A lysine at the start of a helix is the landmark of this site. It belongs to the target, a DNA-binding helix-turn-helix protein from Leptospira, and its long, charged side chain lies beside a patch of leucines and isoleucines. The binder is a helical minibinder of 64 residues. Nothing here is measured: both the structures and the effects of mutations come from prediction.

Target sequence: MDKDKRTRLKIILEYLKEEKGLNQGQVATMIGLTSGAVTKMLKNERAITNKTMLLFEHIHDISFEWFMSGFGEMILKKKGAIRSTDSNRELFQKILKRKGMIKLLESLLNLTDSQLSAVKNIVDNFKN

Starting binder: SEEILEILFAFHIQVLEIRQAVMEFFAKNPKDFSPKSVKAVNEIFDAIFEQLDDLSEEEEEEAQ

Modelled complex:
Amino acid sequence: MDKDKRTRLKIILEYLKEEKGLNQGQVATMIGLTSGAVTKMLKNERAITNKTMLLFEHIHDISFEWFMSGFGEMILKKKGAIRSTDSNRELFQKILKRKGMIKLLESLLNLTDSQLSAVKNIVDNFKN
Amino acid sequence: SEEILEILFAFHIQVLEIRQAVMEFFAKNPKDFSPKSVKAVNEIFDAIFEQLDDLSEEEEEEAQ
Repeated sequence: MDKDKRTRLKIILEYLKEEKGLNQGQVATMIGLTSGAVTKMLKNERAITNKTMLLFEHIHDISFEWFMSGFGEMILKKKGAIRSTDSNRELFQKILKRKGMIKLLESLLNLTDSQLSAVKNIVDNFKN
Repeated sequence: SEEILEILFAFHIQVLEIRQAVMEFFAKNPKDFSPKSVKAVNEIFDAIFEQLDDLSEEEEEEAQ
């Protein structure tokens, strides 16, 4: 529950102190909190809201997914998810340009996940 | 709703930008603003952020 988020908040504060020289008051001020608000979050007297975790992501480059759940890397290597969106856009453009690809995808839509895996394995073998 | 949460987050970021501009203005004009006046302005911003946090917390609870 929130115990793990409090632990990760402690880790974030130590990281920002050690690596960026920011004390708790500075960290809080940069996202629009007081140091007291952060202290209350550490004491479980104030909730660590989704907005708070998004602010840490936006301002301090702390992954929202990691803060929320512990999965992935704590520090964002690239700001925002725009690069991921751009990568998907580029892939989609390539799909649209390739003759016959739309018809192939339409045929694949009716397959089960296991049938799709089999098709992918066959395709991977051709690339070797 | 997620739309209200997005609006509250965007407004919070906007208030952060406004505060930054105000603090830069104070820093460029230090003889015009006493430390007491600067502190009072910061307390106003803190109050605004606390209201935004309260609204966001209420909205997140309703979304659950």

That lysine is target K51. At the outset, the binder's first helix lays F9, I13 and L16 against target I31, L54, L55, H58 and I59, while binder H12 hydrogen-bonds to K51 and the backbone of I31. The second helix runs past target R46, T49, N50 and K51. All mutations are in the binder, and each step is compared with the working design, the best one so far.

## Step 1: F9W

Binder F9 rests on target L54, L55 and H58. Compared with the working design, F9W shows a predicted loss of affinity. Tryptophan touches the same residues, but the binder shifts and its L52 backbone loses a hydrogen bond to target K51. The larger ring probably fits only by displacing the binder, so we keep F9.

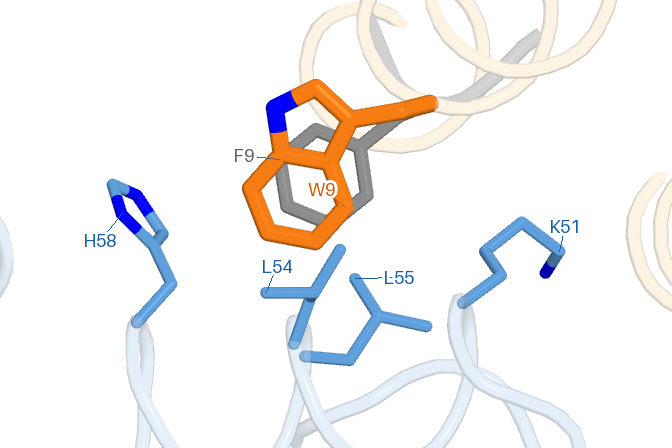
F9W beside target K51, L54, L55 and H58, with the old side chain gray, the new one orange and target residues blue. In every panel, a dashed line is a polar contact in that particular model; the text goes by what most predictions agree on, which may be fewer bonds.

## Step 2: R19L/E50W/S56W/E60S

Binder R19 hydrogen-bonds to the backbone of target T29, E50 forms a salt bridge with target R46, S56 leans on K51, and E60 bonds to the backbone of N50 and K51. The predicted result for this variant is a large loss of binding, and the model cannot place it reliably. Stripping polar contacts while adding bulky tryptophans is a plausible cause, though we cannot single out a mutation.

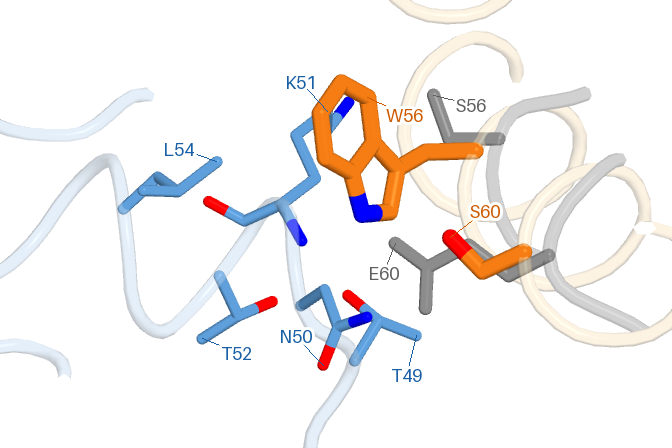
E60S and S56W overlaid on the earlier pose, near target T49, N50, K51, T52 and L54.

## Step 3: E60Y

Besides those backbone bonds, binder E60 lies against target T49 and N50. With E60Y, binding would probably be compromised. Tyrosine hydrogen-bonds to N50, but the pose moves and the bond from binder L52 to target K51 goes. In this setting the ring seems a poor trade for glutamate's hold on the backbone, and the starting design stays.

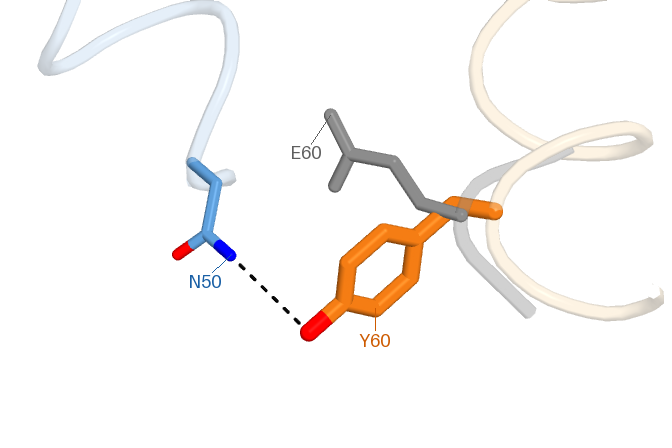
E60Y beside target N50, with the old binder laid onto the new pose.

## Step 4: F9L/V22A/F49L/E57M

Binder F9 sits on the target's leucine patch, V22 has no steady partner, F49 covers target G32, and E57 touches target T49. Together these mutations are predicted to benefit binding, and they become the working design.

L9 now meets target K51, L54 and L55, A22 grazes L96, L49 still covers G32, and M57 lies along R46 and T49. The binder resettles, bringing its I18 onto target F92 and its F25 onto Q93 and K97, while its L52 lets go of K51 and its E60 of N50. Smaller side chains may allow this broader seating, but the credit belongs to the set.

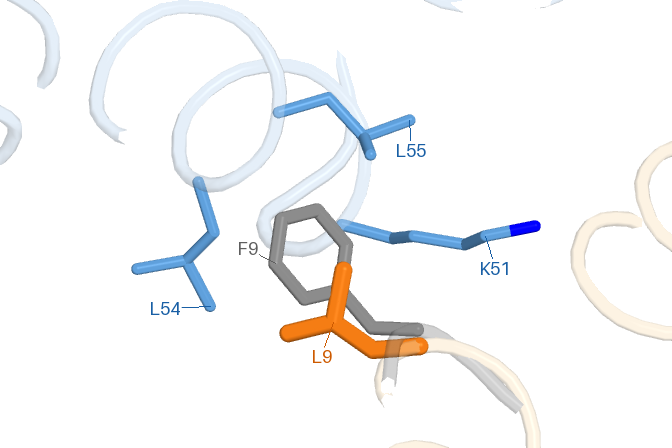
F9L among target K51, L54 and L55, with the old binder laid onto the new pose.

## Step 5: L16K

Binder L16 packs against target I31 and I59. Introduced here, L16K is a severe predicted setback, leaving no dependable pose. Lysine would bring a charge against hydrophobic side chains that cannot compensate for it, which probably explains the loss.

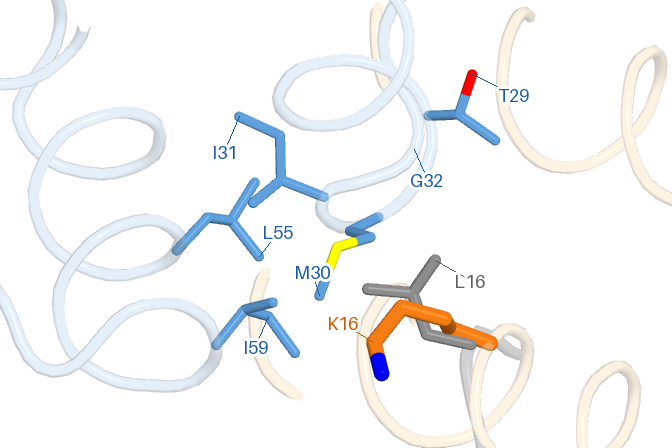
L16K overlaid on the earlier pose, near target T29, M30, I31, G32, L55 and I59.

## Step 6: M57F

Binder M57 lies along target R46 and T49. The M57F binder is likely looser than the working design. Phenylalanine keeps T49 but loses R46, and new hydrogen bonds elsewhere, from binder Q14, E17 and E60 to target N88, S84 and the K51 backbone, do not make up for it. Flexible methionine may follow the arginine better than a rigid ring can, so it stays.

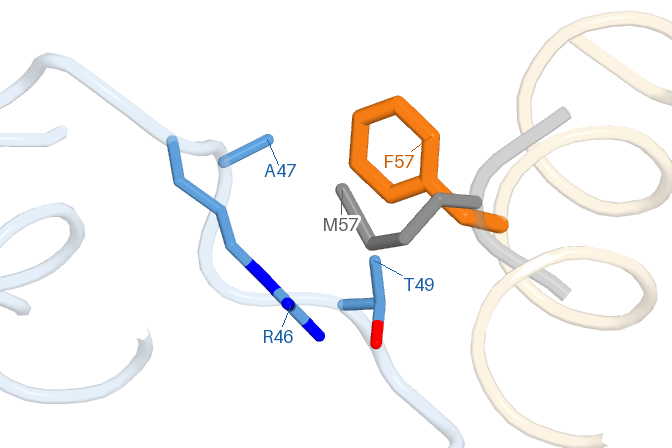
M57F beside target R46, A47 and T49.

## Step 7: L16S

We return to binder L16, on target I31 and I59. The L16S binder shows a large predicted loss of affinity and cannot be positioned with confidence. Serine is small and uncharged, so lysine's charge cannot be the whole story at this position. Both results suggest that the isoleucines need a substantial nonpolar partner.

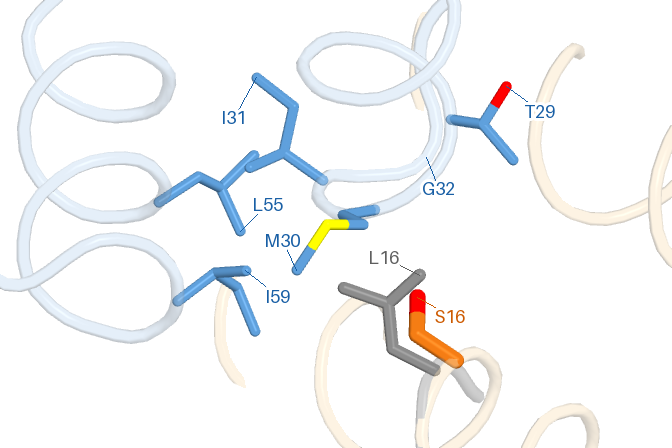
L16S overlaid on the earlier pose, near target T29, M30, I31, G32, L55 and I59.

## Step 8: A22F

Binder A22 only brushes target L96. For A22F, the predicted result is about parity with the working design. The ring finds no lasting partner, and the binder shifts, its F25 leaving target Q93 and K97 and its V41 leaving I102. The contacts do not explain why those losses cost so little. We keep alanine.

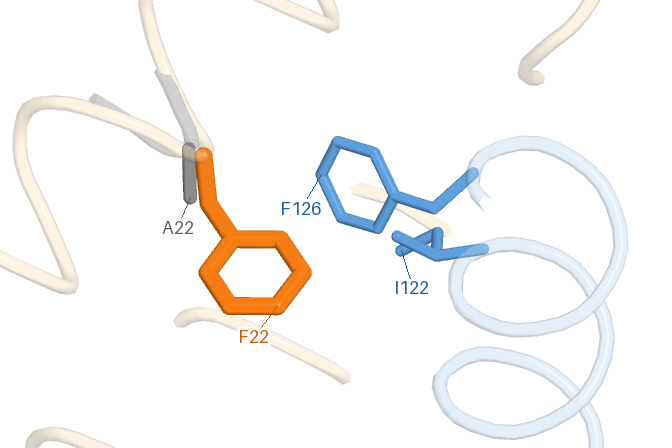
A22F with target I122 and F126, the old binder laid onto the new pose.

## Step 9: I13K/F33E

Binder I13 packs against target H58, and F33, in the binder's loop, makes glancing contact with target K97. With I13K/F33E, binding would probably be badly compromised, and no reliable arrangement emerges. Both mutations replace a hydrophobic side chain with a charge, and either could be responsible.

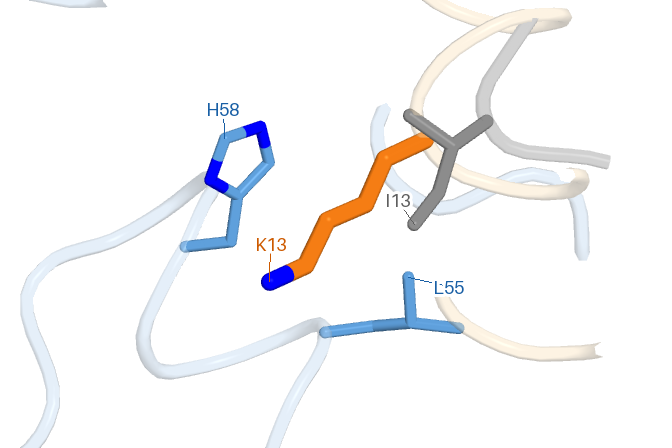
I13K beside target L55 and H58.

## Step 10: E60Y

In the current working design, binder E60 simply rests on target T49. Here E60Y is predicted to be beneficial, and we carry it forward. Tyrosine spreads over target A47 and T49.

This same mutation hurt in step 3, when glutamate was bonded to the target backbone. Since step 4 it has lacked that steady hold, so there is probably less to give up and new surface for a ring to cover.

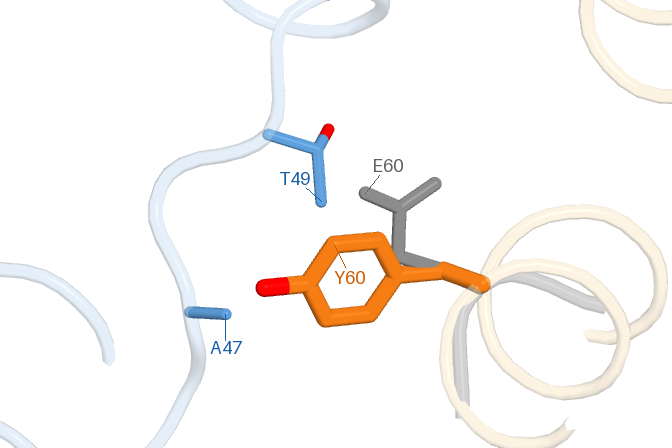
E60Y against target A47 and T49, with the old binder laid onto the new pose.

## Step 11: L9V

Binder L9 contacts target K51, L54 and L55. L9V is a major setback for predicted binding. Valine no longer reaches L55, and binder H12 and D53 come off target G32 and L33, although binder L5 picks up K51 and L54. With tryptophan apparently too large in step 1 and valine too short, the patch seems to select for an intermediate size.

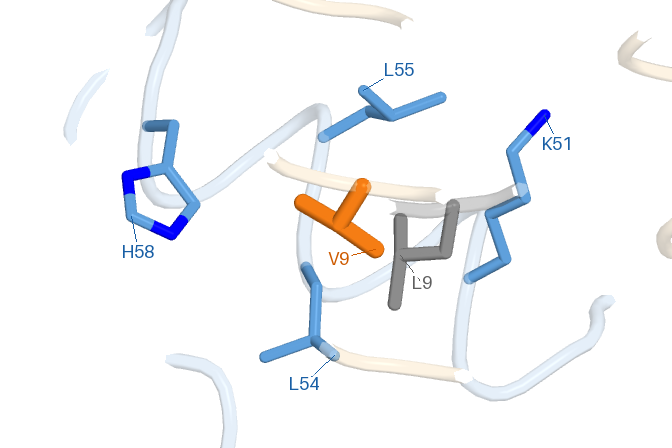
L9V beside target K51, L54, L55 and H58.

## Step 12: L9W/D53W/M57E/E62D

Binder L9 occupies that patch, D53 touches target L33 and forms a salt bridge with R46, M57 lies on R46 and T49, and E62 has no regular contact. This variant is likely far looser than the working design, and its placement is uncertain. Crowding by the tryptophans and loss of the salt bridge are both candidates, but this step cannot separate them.

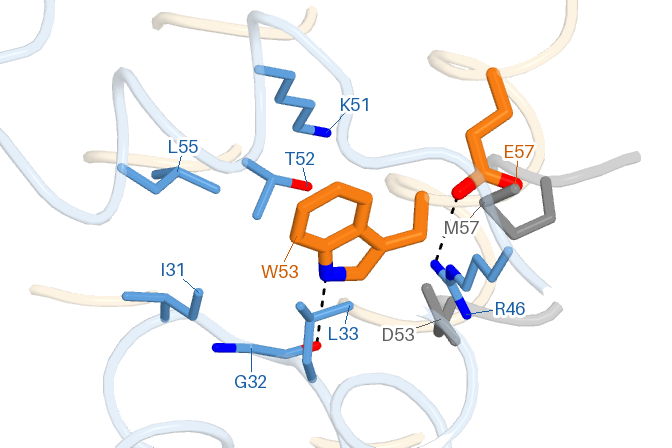
D53W and M57E near target I31, G32, L33, R46, K51, T52 and L55.

## Step 13: L9R/L49F/L55Y/E58P

Binder L9 meets target K51, L54 and L55, and binder L49 covers target G32; the binder's own L55 and E58 have no steady partners. The variant shows a steep predicted loss of affinity, with no trustworthy pose. Arginine would put a positive charge beside target K51, and proline could disrupt the binder's second helix, though neither is tested alone.

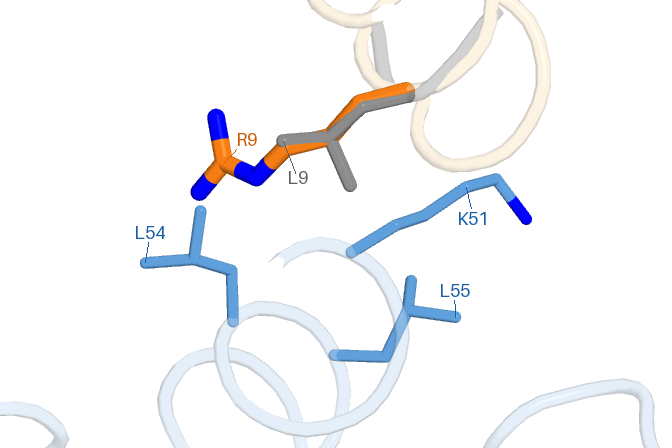
L9R overlaid on the earlier pose, near target K51, L54 and L55.

## Step 14: D53W

Now binder D53, the partner of target L33 and R46, changes by itself. The predicted result of D53W is a large loss, and the model finds no convincing way to seat the binder. This mutation alone could therefore account for step 12. Tryptophan removes the charge that pairs with R46 and adds bulk, and either may matter.

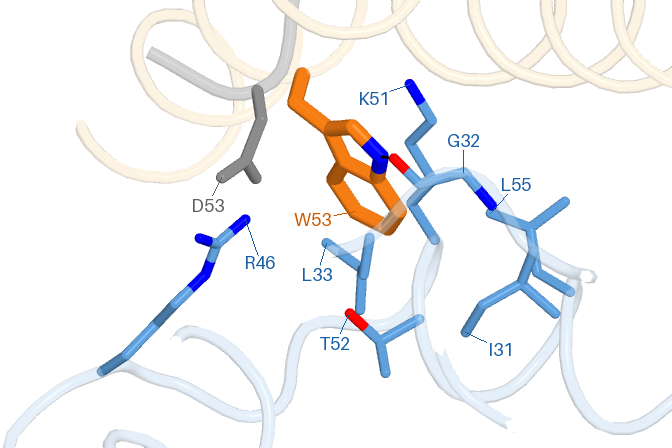
D53W near target I31, G32, L33, R46, K51, T52 and L55.

## Step 15: Q14I/S56D

Binder Q14 skims target N88, while S56 leans on target K51 and hydrogen-bonds to it. With Q14I/S56D, binding would probably be improved, and the pair enters the working design.

I14 still only skims N88. D56 hydrogen-bonds to target T49 and packs against T49 and K51, and binder L5 and L8 take over from L9 in touching that lysine. A carboxylate should suit such positive surroundings, but without single mutants we cannot divide the credit.

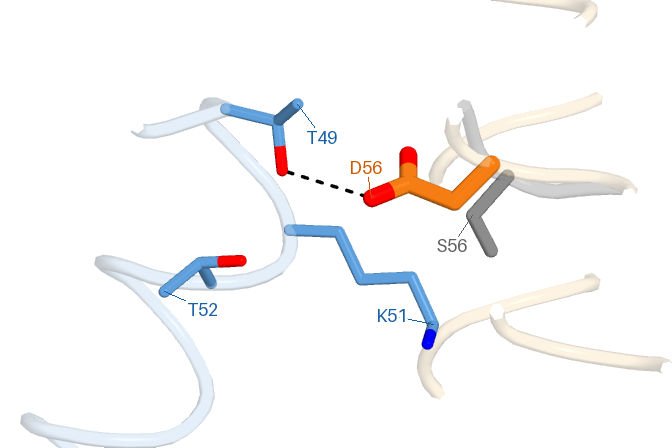
S56D beside target T49, K51 and T52, with the old binder laid onto the new pose.

## Step 16: A22E/F25Y/D53L/Y60N

Binder A22 and F25 now rest on target F92 and L96, D53 on L33 and R46, and Y60 on A47 and T49. This combination is predicted to be very harmful, and it yields no credible pose. It makes nonpolar contacts more polar and again removes the aspartate facing R46, so several causes are possible.

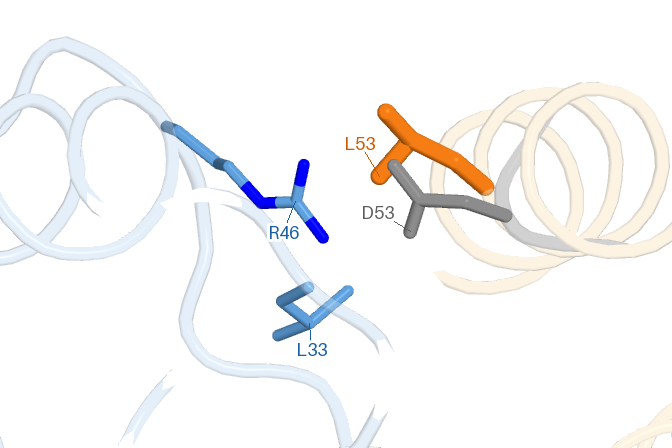
D53L overlaid on the earlier pose, near target L33 and R46.

## Step 17: F26Y

Binder F26 lightly touches target L96. F26Y is a roughly neutral change for predicted binding. Tyrosine makes no steady contact, and as the pose shifts, binder I14 gains target L96 while I18 loses F92. These changes may offset each other, and we keep phenylalanine.

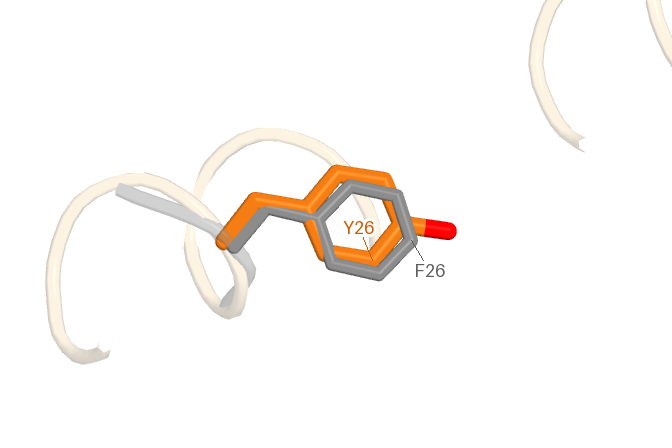
F26Y with the old binder laid onto the new pose and no target residue close enough to draw.

## The resulting design

The best design is the one from step 15, carrying F9L/Q14I/V22A/F49L/S56D/E57M/E60Y. It is predicted to bind far better than the start, and its interface is modelled with confidence.

Final binder: SEEILEILLAFHIIVLEIRQAAMEFFAKNPKDFSPKSVKAVNEIFDAILEQLDDLDMEEYEEAQ

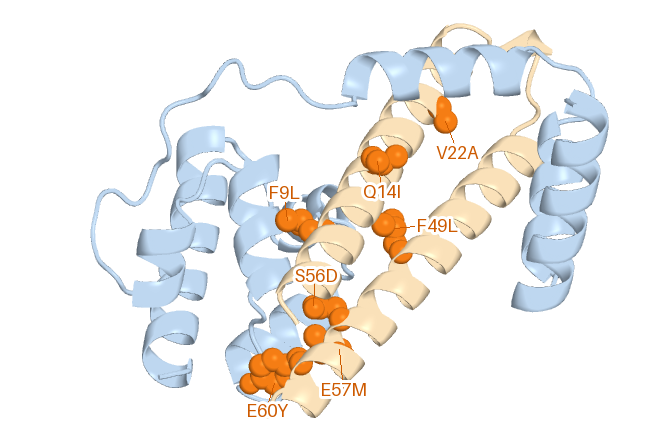
The whole final complex, with the target pale blue, the binder pale orange and side chains that differ from the start as orange spheres.

## What this target wants

The predictions favor a hydrophobic strip on the binder's first helix: leucine at 9 for target L54 and L55, isoleucine at 13 for H58, and leucine at 16 for I31 and I59. Alongside it, binder H12 and R19 bond to the target backbone, though neither is mutated alone.

Around target R46, T49 and K51, they favor acidic side chains interspersed with packing ones: aspartate at binder 53, probably another at 56, flexible methionine at 57, and tyrosine at 60 once glutamate's backbone bonds are gone.

The modelled interface extends further, with binder I18, A22 and F25 on target F92 and L96, E24 paired with R89, and F33, I44 and I48 on the helix running from I102 to L109. This region is less well tested, and swaps to phenylalanine at 22 or tyrosine at 26 make little predicted difference.

The predictions argue against polar or charged residues at binder 16, side chains as small as valine or as large as tryptophan at 9, bulk in place of the aspartate at 53, and a rigid ring at 57.